# Nanobody substitutions at the surface of an Aquimarina DUF6973 protein

## Sequences and site

Target, a DUF6973 domain-containing protein from Aquimarina (possibly a single domain of it): MNIWRVIKGLAFKELRRLALLFIRHPLKIYPTFRATKETIAICDRLYDKVHHGHGPANAFRHALWNALIARHAYAITGNAEAAASWVKQFTDLHEELSPNNAIEKAMDLHNNRIGRELFLMNPENSTAAIMELIRSQVAEAVLISKQQDIKKYPNQLICIE

Starting binder, a 122-residue nanobody: QVQLVETGGGLVQAGGSLRLSCAASGNTSYINNMGWYRQAPGKQRELVAAIRIDGETNYADSVQGRFTISRDNAKNAVYLQMNSLTPEDTAVYFCNAEKLSGRSGTELEDYWGQGTQVTVSS

Co-folded model of the target and the binder:
């Protein structure tokens, strides 16, 4: 998703929330921007535009996005837990502001958590290693139709399509 | 591959407190969930508390509000603060770690410590 289109579509109150979050965390601006661009570029190369849907490619994008933001933030600050905490705050806000329905948001939050955990479990992994691990996890992503089923798969990526 | 060493068990009077510690060593990459289980004589081993690498916790109902699990990811260590102990808490307490494994990284390997005795006298 193009960050400029997200910004264009937000009301003033929503833009204020994003701005306040970054004002409180100025060292996270650059790594968040770089990781987001990198994630979109990787997803466009592997999946073209399909990753904007709600299938396995979307699960890949959300997990990778969280892992890469955390990795880039970690590279600046040297604190893996702070990096993961930042990513959670930022991507949770993104999902809160999204137009998605409840099951779509729950799916995205779940996949975001998987990505953050993969980073925390080995913070020294390269981008290529993180990407390949997440590709392997996407191959075993679980298709669900009910939101309550998400909790049955705490360690697996999920999709609704 | 992964060794877990528990410390902090012992004898305590009812109403007292203990703090259990467990440190993981060896090949500790990709450990996600860590926690404590307990087994009283004649009973099955049961979950006491668990904590994911991102800090999310899960407690058995019987210990909710009295026990606090915490974790130091840099040290691969997990801790259980046990307050307001009762004789029903008497058990061997086992440290557990779940490691992601396999080609896809979705299989789980469980590792267990030797256990530490906690005895709560009335």
């Amino acid at each position: 998703m193009n960050i400029w289109r997200v910004i264009k579509g937000l009301a003033f109150k929503e833009l204020r929330r994003l701005a306040l979050l970054f004002i409180r965390h100025p060292l996270k601006i650059y790594p968040t921007f770089r990781a987001t661009k990198e994630t979109i570029a990787i997803c466009d190369r592997l999946y073209d535009k399909v990753h904007h849907g709600h299938g396995p490619a979307n699960a890949f994008r959300h997990a990778l996005w969280n892992a890469l933001i955390a990795r880039h933030a970690y590279a600046i600050t040297g604190n893996a837990e702070a990096a993961a905490s930042w990513v959670k705050q930022f991507t949770d806000l993104h999902e809160e502001l999204s137009p998605n329905n409840a099951i779509e948001k729950a799916m995205d939050l779940h996949n975001n958590r998987i990505g953050r955990e993969l980073f925390l479990m080995n913070p020294e992994n390269s981008t290529a290693a993180i990407m390949e691990l997440i590709r392997s996890q996407v191959a075993e992503a679980v298709l669900i139709s009910k939101q309550q089923d998400i909790k049955k798969y705490p360690n697996q990526l999920i999709c609704i399509e | 591959q992964v060794q877990l060493v528990e410390t902090g068990g012992g004898l305590v009077q009812a109403g007292g407190s203990l703090r259990l510690s467990c440190a993981a060593s060896g090949n500790t990459s990709y450990i996600n969930n860590m926690g404590w289980y307990r087994q009283a004589p004649g009973k099955q081993r049961e979950l006491v508390a668990a904590i994911r690498i991102d800090g999310e916790t899960n407690y058995a109902d019987s210990v909710q509000g009295r026990f606090t699990i915490s974790r130091d990811n840099a040290k691969n260590a997990v801790y259980l603060q046990m307050n307001s102990l009762t004789p029903e808490d008497t058990a061997v307490y086992f440290c557990n770690a779940e490691k992601l494994s396999g080609r896809s990284g979705t299989e789980l390997e469980d590792y267990w410590g030797q256990g530490t005795q906690v005895t709560v006298s009335s």

The site was largely helical, with exposed Leu120 and Met121 beside the charged Arg113, Arg116 and Glu117. Gln137 and Glu140 lay on another helical stretch, and loops contributed Asn122, Asn125, Pro154 and Asn155. All three nanobody CDRs made contact. Numbering is sequential along each chain and follows no antibody scheme.

All structures and binding changes came from computational predictions of each variant's interface, and none was measured. Each step made one substitution in the current lead, initially the starting binder.

## CDR2 at Glu117

The first step, D54P, replaced a binder aspartate that rested against the like-charged target Glu117. With proline in place, the binder was predicted to fall far short of the current lead. No reliable pose emerged, possibly because proline's rigid backbone distorted CDR2.

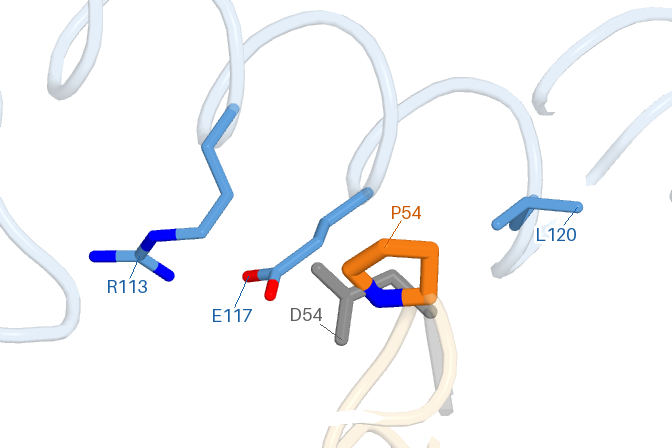
D54P overlaid on the earlier design's pose near Arg113, Glu117 and Leu120, with the old side chain gray, the new one orange and target residues blue. Here and below, any dashes link polar atoms that lie close in one sampled model; the text goes by what most predictions agree on, which may be fewer bonds.

R52S removed a binder arginine that lay near target Arg113, formed a salt bridge with Glu117, and hydrogen-bonded to Asn155 and the Pro154 backbone. The substitution severely undermined the predicted interaction. The binder could not be placed with confidence, and serine was presumably too short to link these residues.

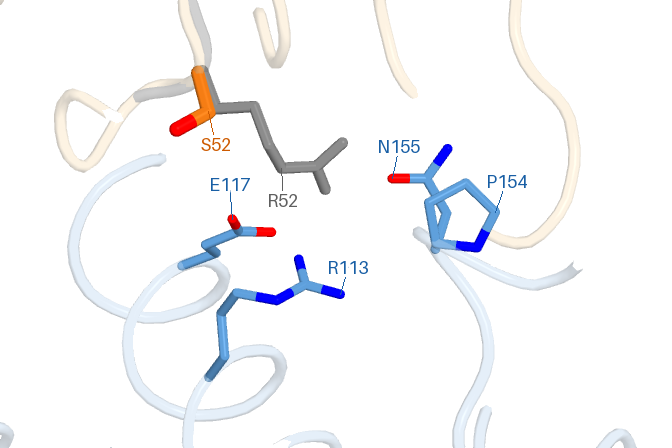
R52S overlaid on the earlier design's pose, with target Arg113, Glu117, Pro154 and Asn155.

## CDR3 at Gln137 and Met121

G105L added a side chain to a binder glycine whose backbone hydrogen-bonded to target Gln137. Predicted affinity rose sharply, and the variant became the current lead. Leu105 kept that bond and nestled against target Leu118, Met121 and Asn155, probably burying nonpolar surface that glycine could not cover. Binder Arg103 also gained hydrogen bonds to Ser136 and Gln137, while Leu100 moved off Met121.

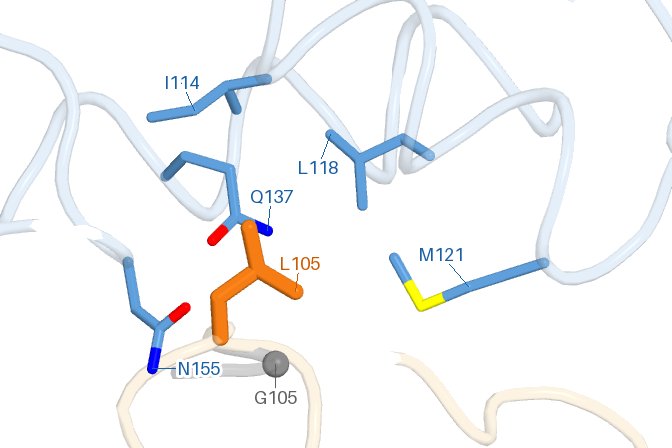
G105L among target Ile114, Leu118, Met121, Gln137 and Asn155.

S104Y replaced the binder serine that hydrogen-bonded to target Glu140. With this substitution, the model underperformed the current lead. Tyr104 lay along target Ser136, Ala139 and Glu140 and made a backbone hydrogen bond to Gln137, but binder Tyr30 lost its backbone bond to Met121. Accommodating the ring may have shifted the whole nanobody.

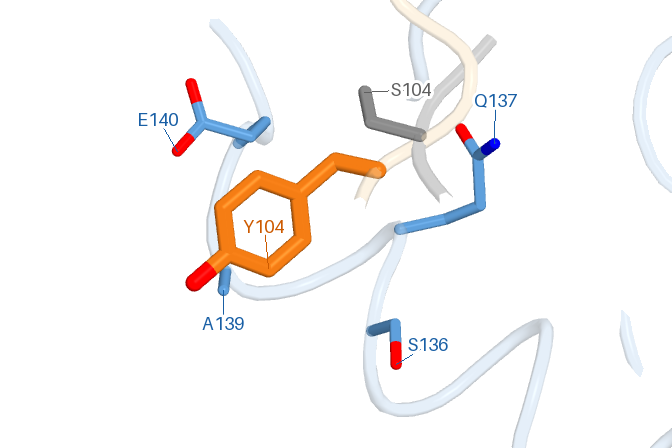
S104Y beside target Ser136, Gln137, Ala139 and Glu140.

L100Y enlarged a binder leucine that only grazed target Leu133. The modelled interaction was greatly weakened. Tyr100 reached target Met121 and hydrogen-bonded to Asn155, while binder Leu105 lost Met121 and Arg103 lost Ser136. The ring appeared to compete with Leu105 for the same surface.

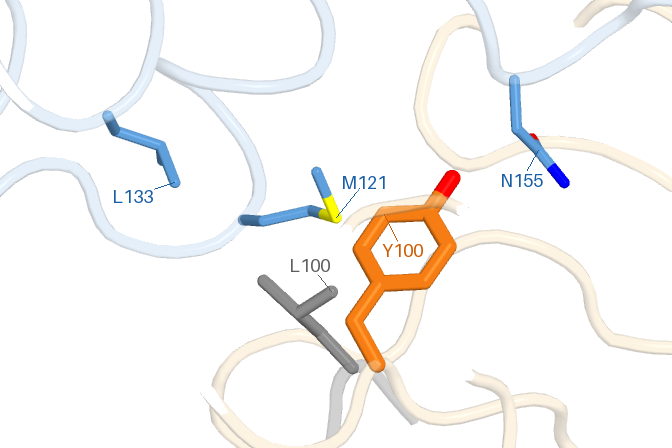
L100Y with target Met121, Leu133 and Asn155.

## CDR2 and CDR3 around Asn155

R52K retained the positive charge of the binder arginine linking target Glu117, Pro154 and Asn155. Predicted affinity dropped steeply. Lys52 kept the Glu117 salt bridge but lost the hydrogen bonds to Pro154 and Asn155. Charge alone seemed insufficient, as arginine's broad guanidinium group can serve several partners at once.

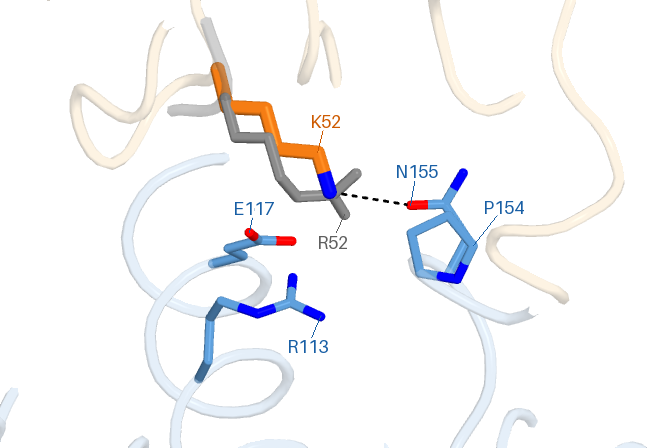
R52K with target Arg113, Glu117, Pro154 and Asn155.

L100F put a ring without a hydroxyl in place of the binder leucine at the edge of target Leu133. The variant was predicted to bind less well than the current lead. Like tyrosine, Phe100 contacted target Met121 and Asn155 while binder Leu105 lost Met121, suggesting that the ring itself was poorly accommodated.

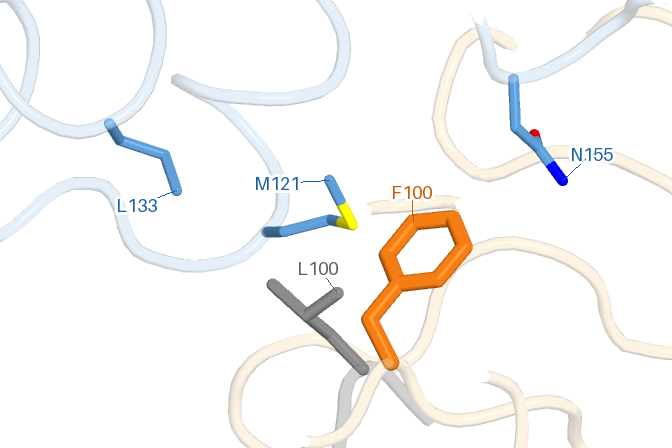
L100F with target Met121, Leu133 and Asn155.

## CDR1 and CDR2 around Met121

S29Y altered a binder serine in marginal contact with target Met121. The predicted interaction stayed about the same, and the substitution was not carried forward. Tyr29 leaned on target Asn122, a contact probably too peripheral to matter.

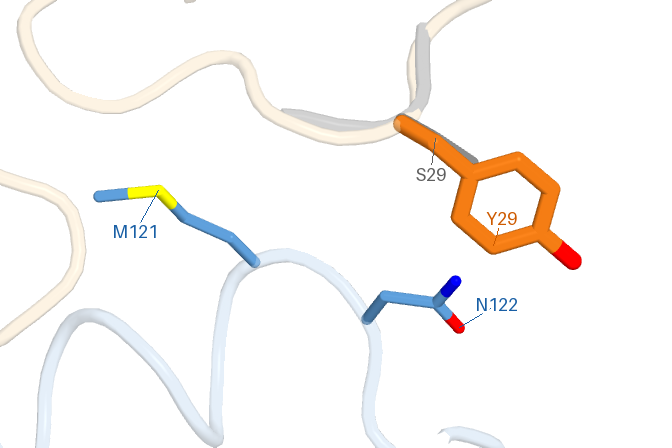
S29Y near target Met121 and Asn122.

I53L moved the branch point of a binder side chain seated against target Glu117, Leu120 and Met121. Computed affinity declined. Leu53 kept Leu120 and Met121 but lost Glu117, and binder Tyr30 lost its hydrogen bond to Asn122. Isoleucine's shape apparently fitted this helix face more closely.

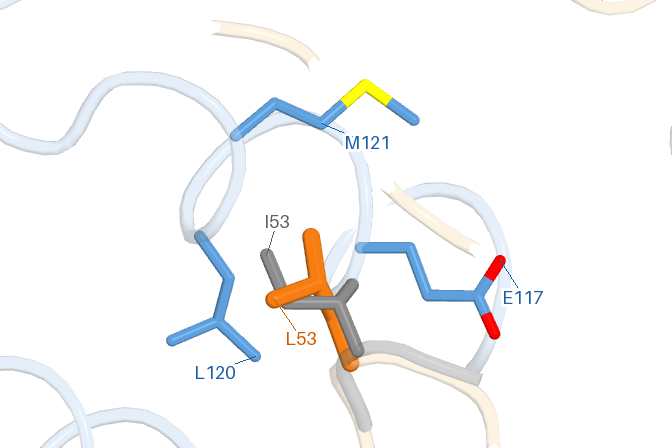
I53L against target Glu117, Leu120 and Met121.

N32S shortened a binder asparagine that hydrogen-bonded to target Glu117 and touched Met121. With serine there, the binder was predicted to outperform the current lead, which it replaced. Ser32 kept only the Met121 contact, and binder Ser104 lost its bond to Glu140. The contacts did not explain the gain, although a smaller residue may have eased crowding.

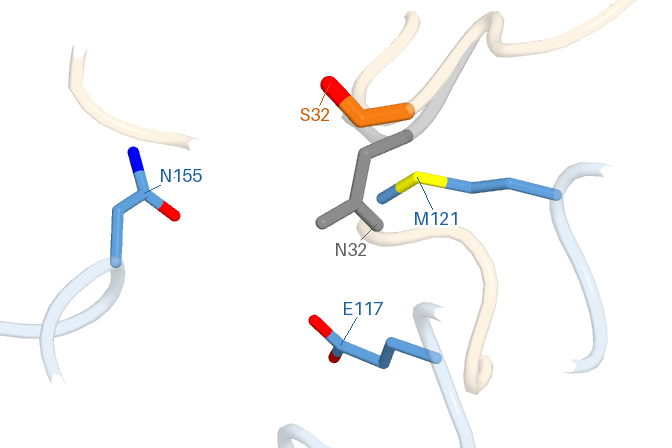
N32S near target Glu117, Met121 and Asn155.

## The target loops and their neighbors

T106I exchanged a hydroxyl for a larger nonpolar group on a binder residue lying against target Glu140 and Gln156. This substantially undermined the modelled interaction. Ile106 kept both neighbors, but binder Leu105 lost Leu118, and the backbone bonds from Tyr30 to Met121 and from Arg103 to Gln137 disappeared. A bulkier, nonpolar residue on this polar patch may have displaced CDR3.

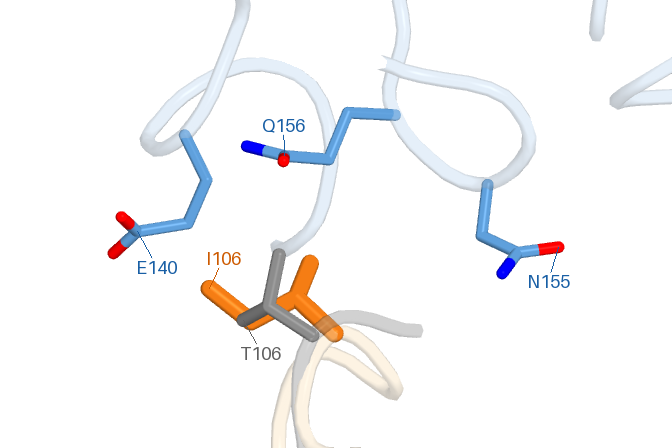
T106I beside target Glu140, Asn155 and Gln156.

Y30I replaced the binder tyrosine that hydrogen-bonded to target Asn122 and Asn125 and formed a backbone-to-backbone bond with Met121. Predicted affinity fell markedly. The model gave no dependable pose, plausibly because isoleucine lacks tyrosine's reach and hydrogen-bonding hydroxyl.

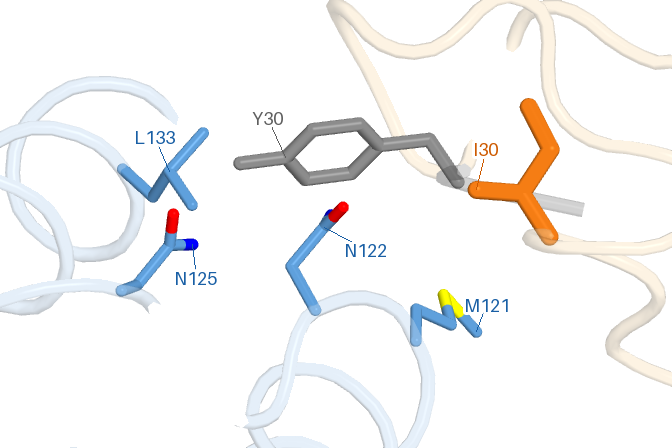
Y30I with target Met121, Asn122, Asn125 and Leu133.

R52Y substituted an aromatic residue for the binder arginine bonded to target Glu117, Pro154 and Asn155. The variant was predicted to trail the current lead by a wide margin. Tyr52 made no stable target contact. Together with serine and lysine, this suggested that the position needed arginine's combination of length, charge and hydrogen-bond donors.

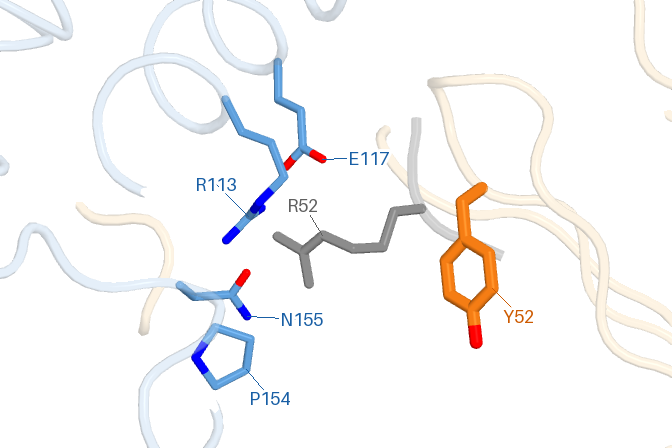
R52Y with target Arg113, Glu117, Pro154 and Asn155.

## CDR2 and CDR3 along the helices

D54E lengthened the binder aspartate lying against target Arg113 and Glu117 by one methylene. The predicted interaction strengthened, and this variant became the current lead. Glu54 formed a salt bridge with target Arg116 and lay against Leu120. The added length probably brought the carboxylate within reach of an opposite charge, although Glu117 remained close.

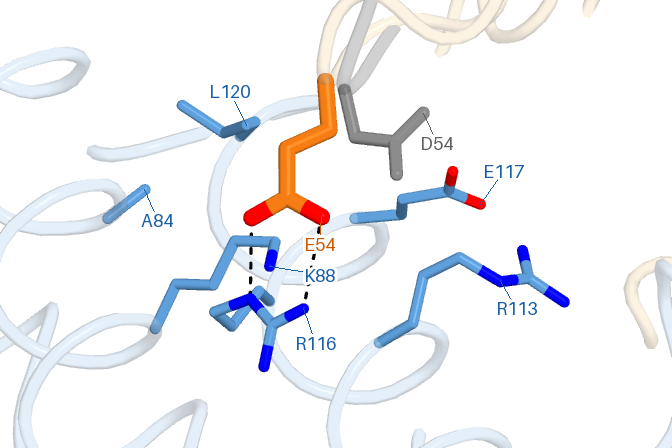
D54E among target Arg113, Arg116, Glu117 and Leu120.

L105M replaced the binder leucine in contact with target Leu118, Met121 and Asn155. Expected affinity went down. Met105 kept the backbone bond to Gln137 but traded those contacts for Leu133, and binder Arg103 lost its own bond to Gln137. The flexible, unbranched chain seemed to fill the space less well than leucine.

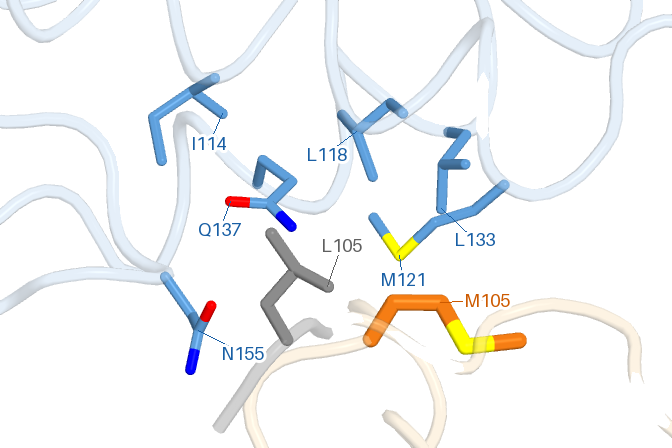
L105M among target Leu118, Met121, Leu133, Gln137 and Asn155.

I53R introduced a charge where the binder's isoleucine met target Glu117, Leu120 and Met121. With arginine in place, the model fared far worse than the current lead. No trustworthy pose was obtained. Despite the nearby glutamate, a long charged residue probably did not suit this closely fitted, largely nonpolar spot.

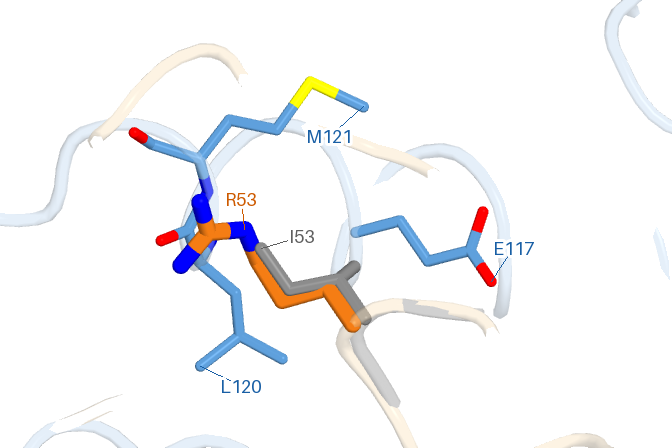
I53R overlaid on the earlier design's pose, with target Glu117, Leu120 and Met121.

R103F changed a binder arginine that held target Gln137 through a backbone hydrogen bond. The computed interaction was much weaker afterward. Phe103 lost that bond and only brushed target Ser136. Because the lost bond involved the backbone, the side chain may have acted indirectly, through the conformation of CDR3.

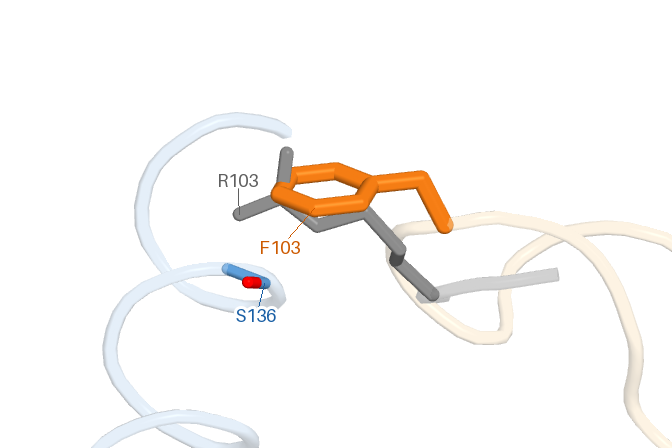
R103F near target Ser136.

L100F was tested again, now alongside Ser32 and Glu54, with binder Leu100 still only skimming target Leu133. Predicted affinity again decreased. Phe100 this time rested on Leu133 and binder Leu105 kept its contacts, but Thr106 lost Glu140. Competition for Met121 therefore could not explain every result at this position, and a ring may have disturbed CDR3 more generally.

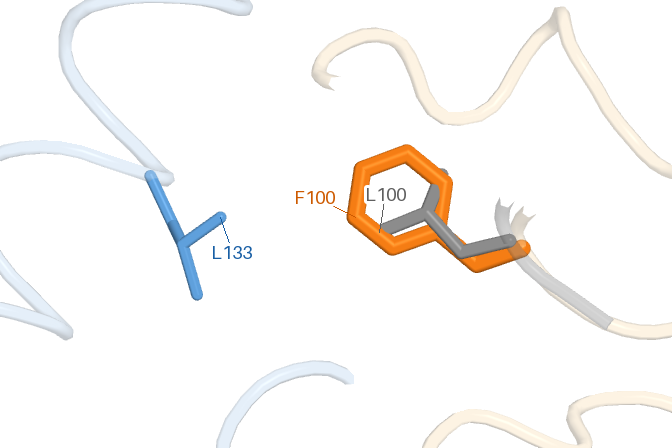
L100F beside target Leu133.

## The whole interface

The best design carried G105L, N32S and D54E. It had a confidently modelled interface and was predicted to bind far better than the starting nanobody.

Final sequence: QVQLVETGGGLVQAGGSLRLSCAASGNTSYISNMGWYRQAPGKQRELVAAIRIEGETNYADSVQGRFTISRDNAKNAVYLQMNSLTPEDTAVYFCNAEKLSGRSLTELEDYWGQGTQVTVSS

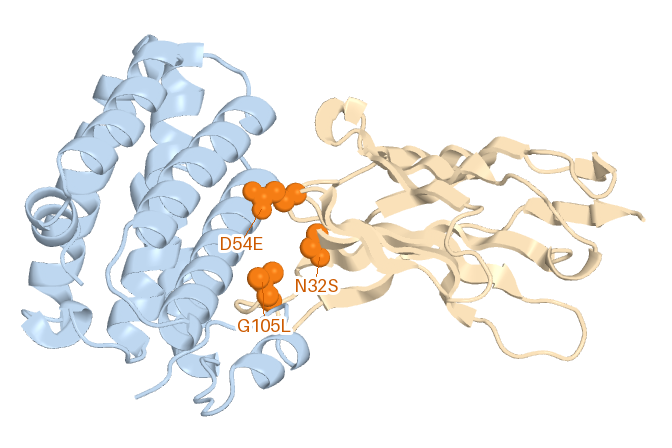
The final complex, with the target pale blue, the binder pale orange and the side chains changed by N32S, D54E and G105L as orange spheres.

The predictions favored closely fitting, branched nonpolar residues around target Met121. Binder Ile53 covered the Leu120 side, and Leu105 covered the Leu118 side. Serine was preferred to asparagine at nearby position 32.

Around this center, they favored polar side chains with the reach to meet specific partners. Binder Arg52 joined target Glu117 to Pro154 and Asn155, Tyr30 engaged Asn122 and Asn125, and Glu54 paired with Arg116. In CDR3, they favored keeping Arg103, whose backbone joined that of Leu105 in holding target Gln137, along with small polar residues at 104 and 106 near Glu140.

Binder position 29 tolerated tyrosine without predicted benefit. The models argued against aromatic rings at 100, 103 and 104, proline at 54, isoleucine at 30 or 106, arginine at 53, and every tested replacement of Arg52. Even the conservative R52K, I53L and L105M lowered predicted affinity, suggesting that this site called for a particular side-chain shape as well as suitable chemistry.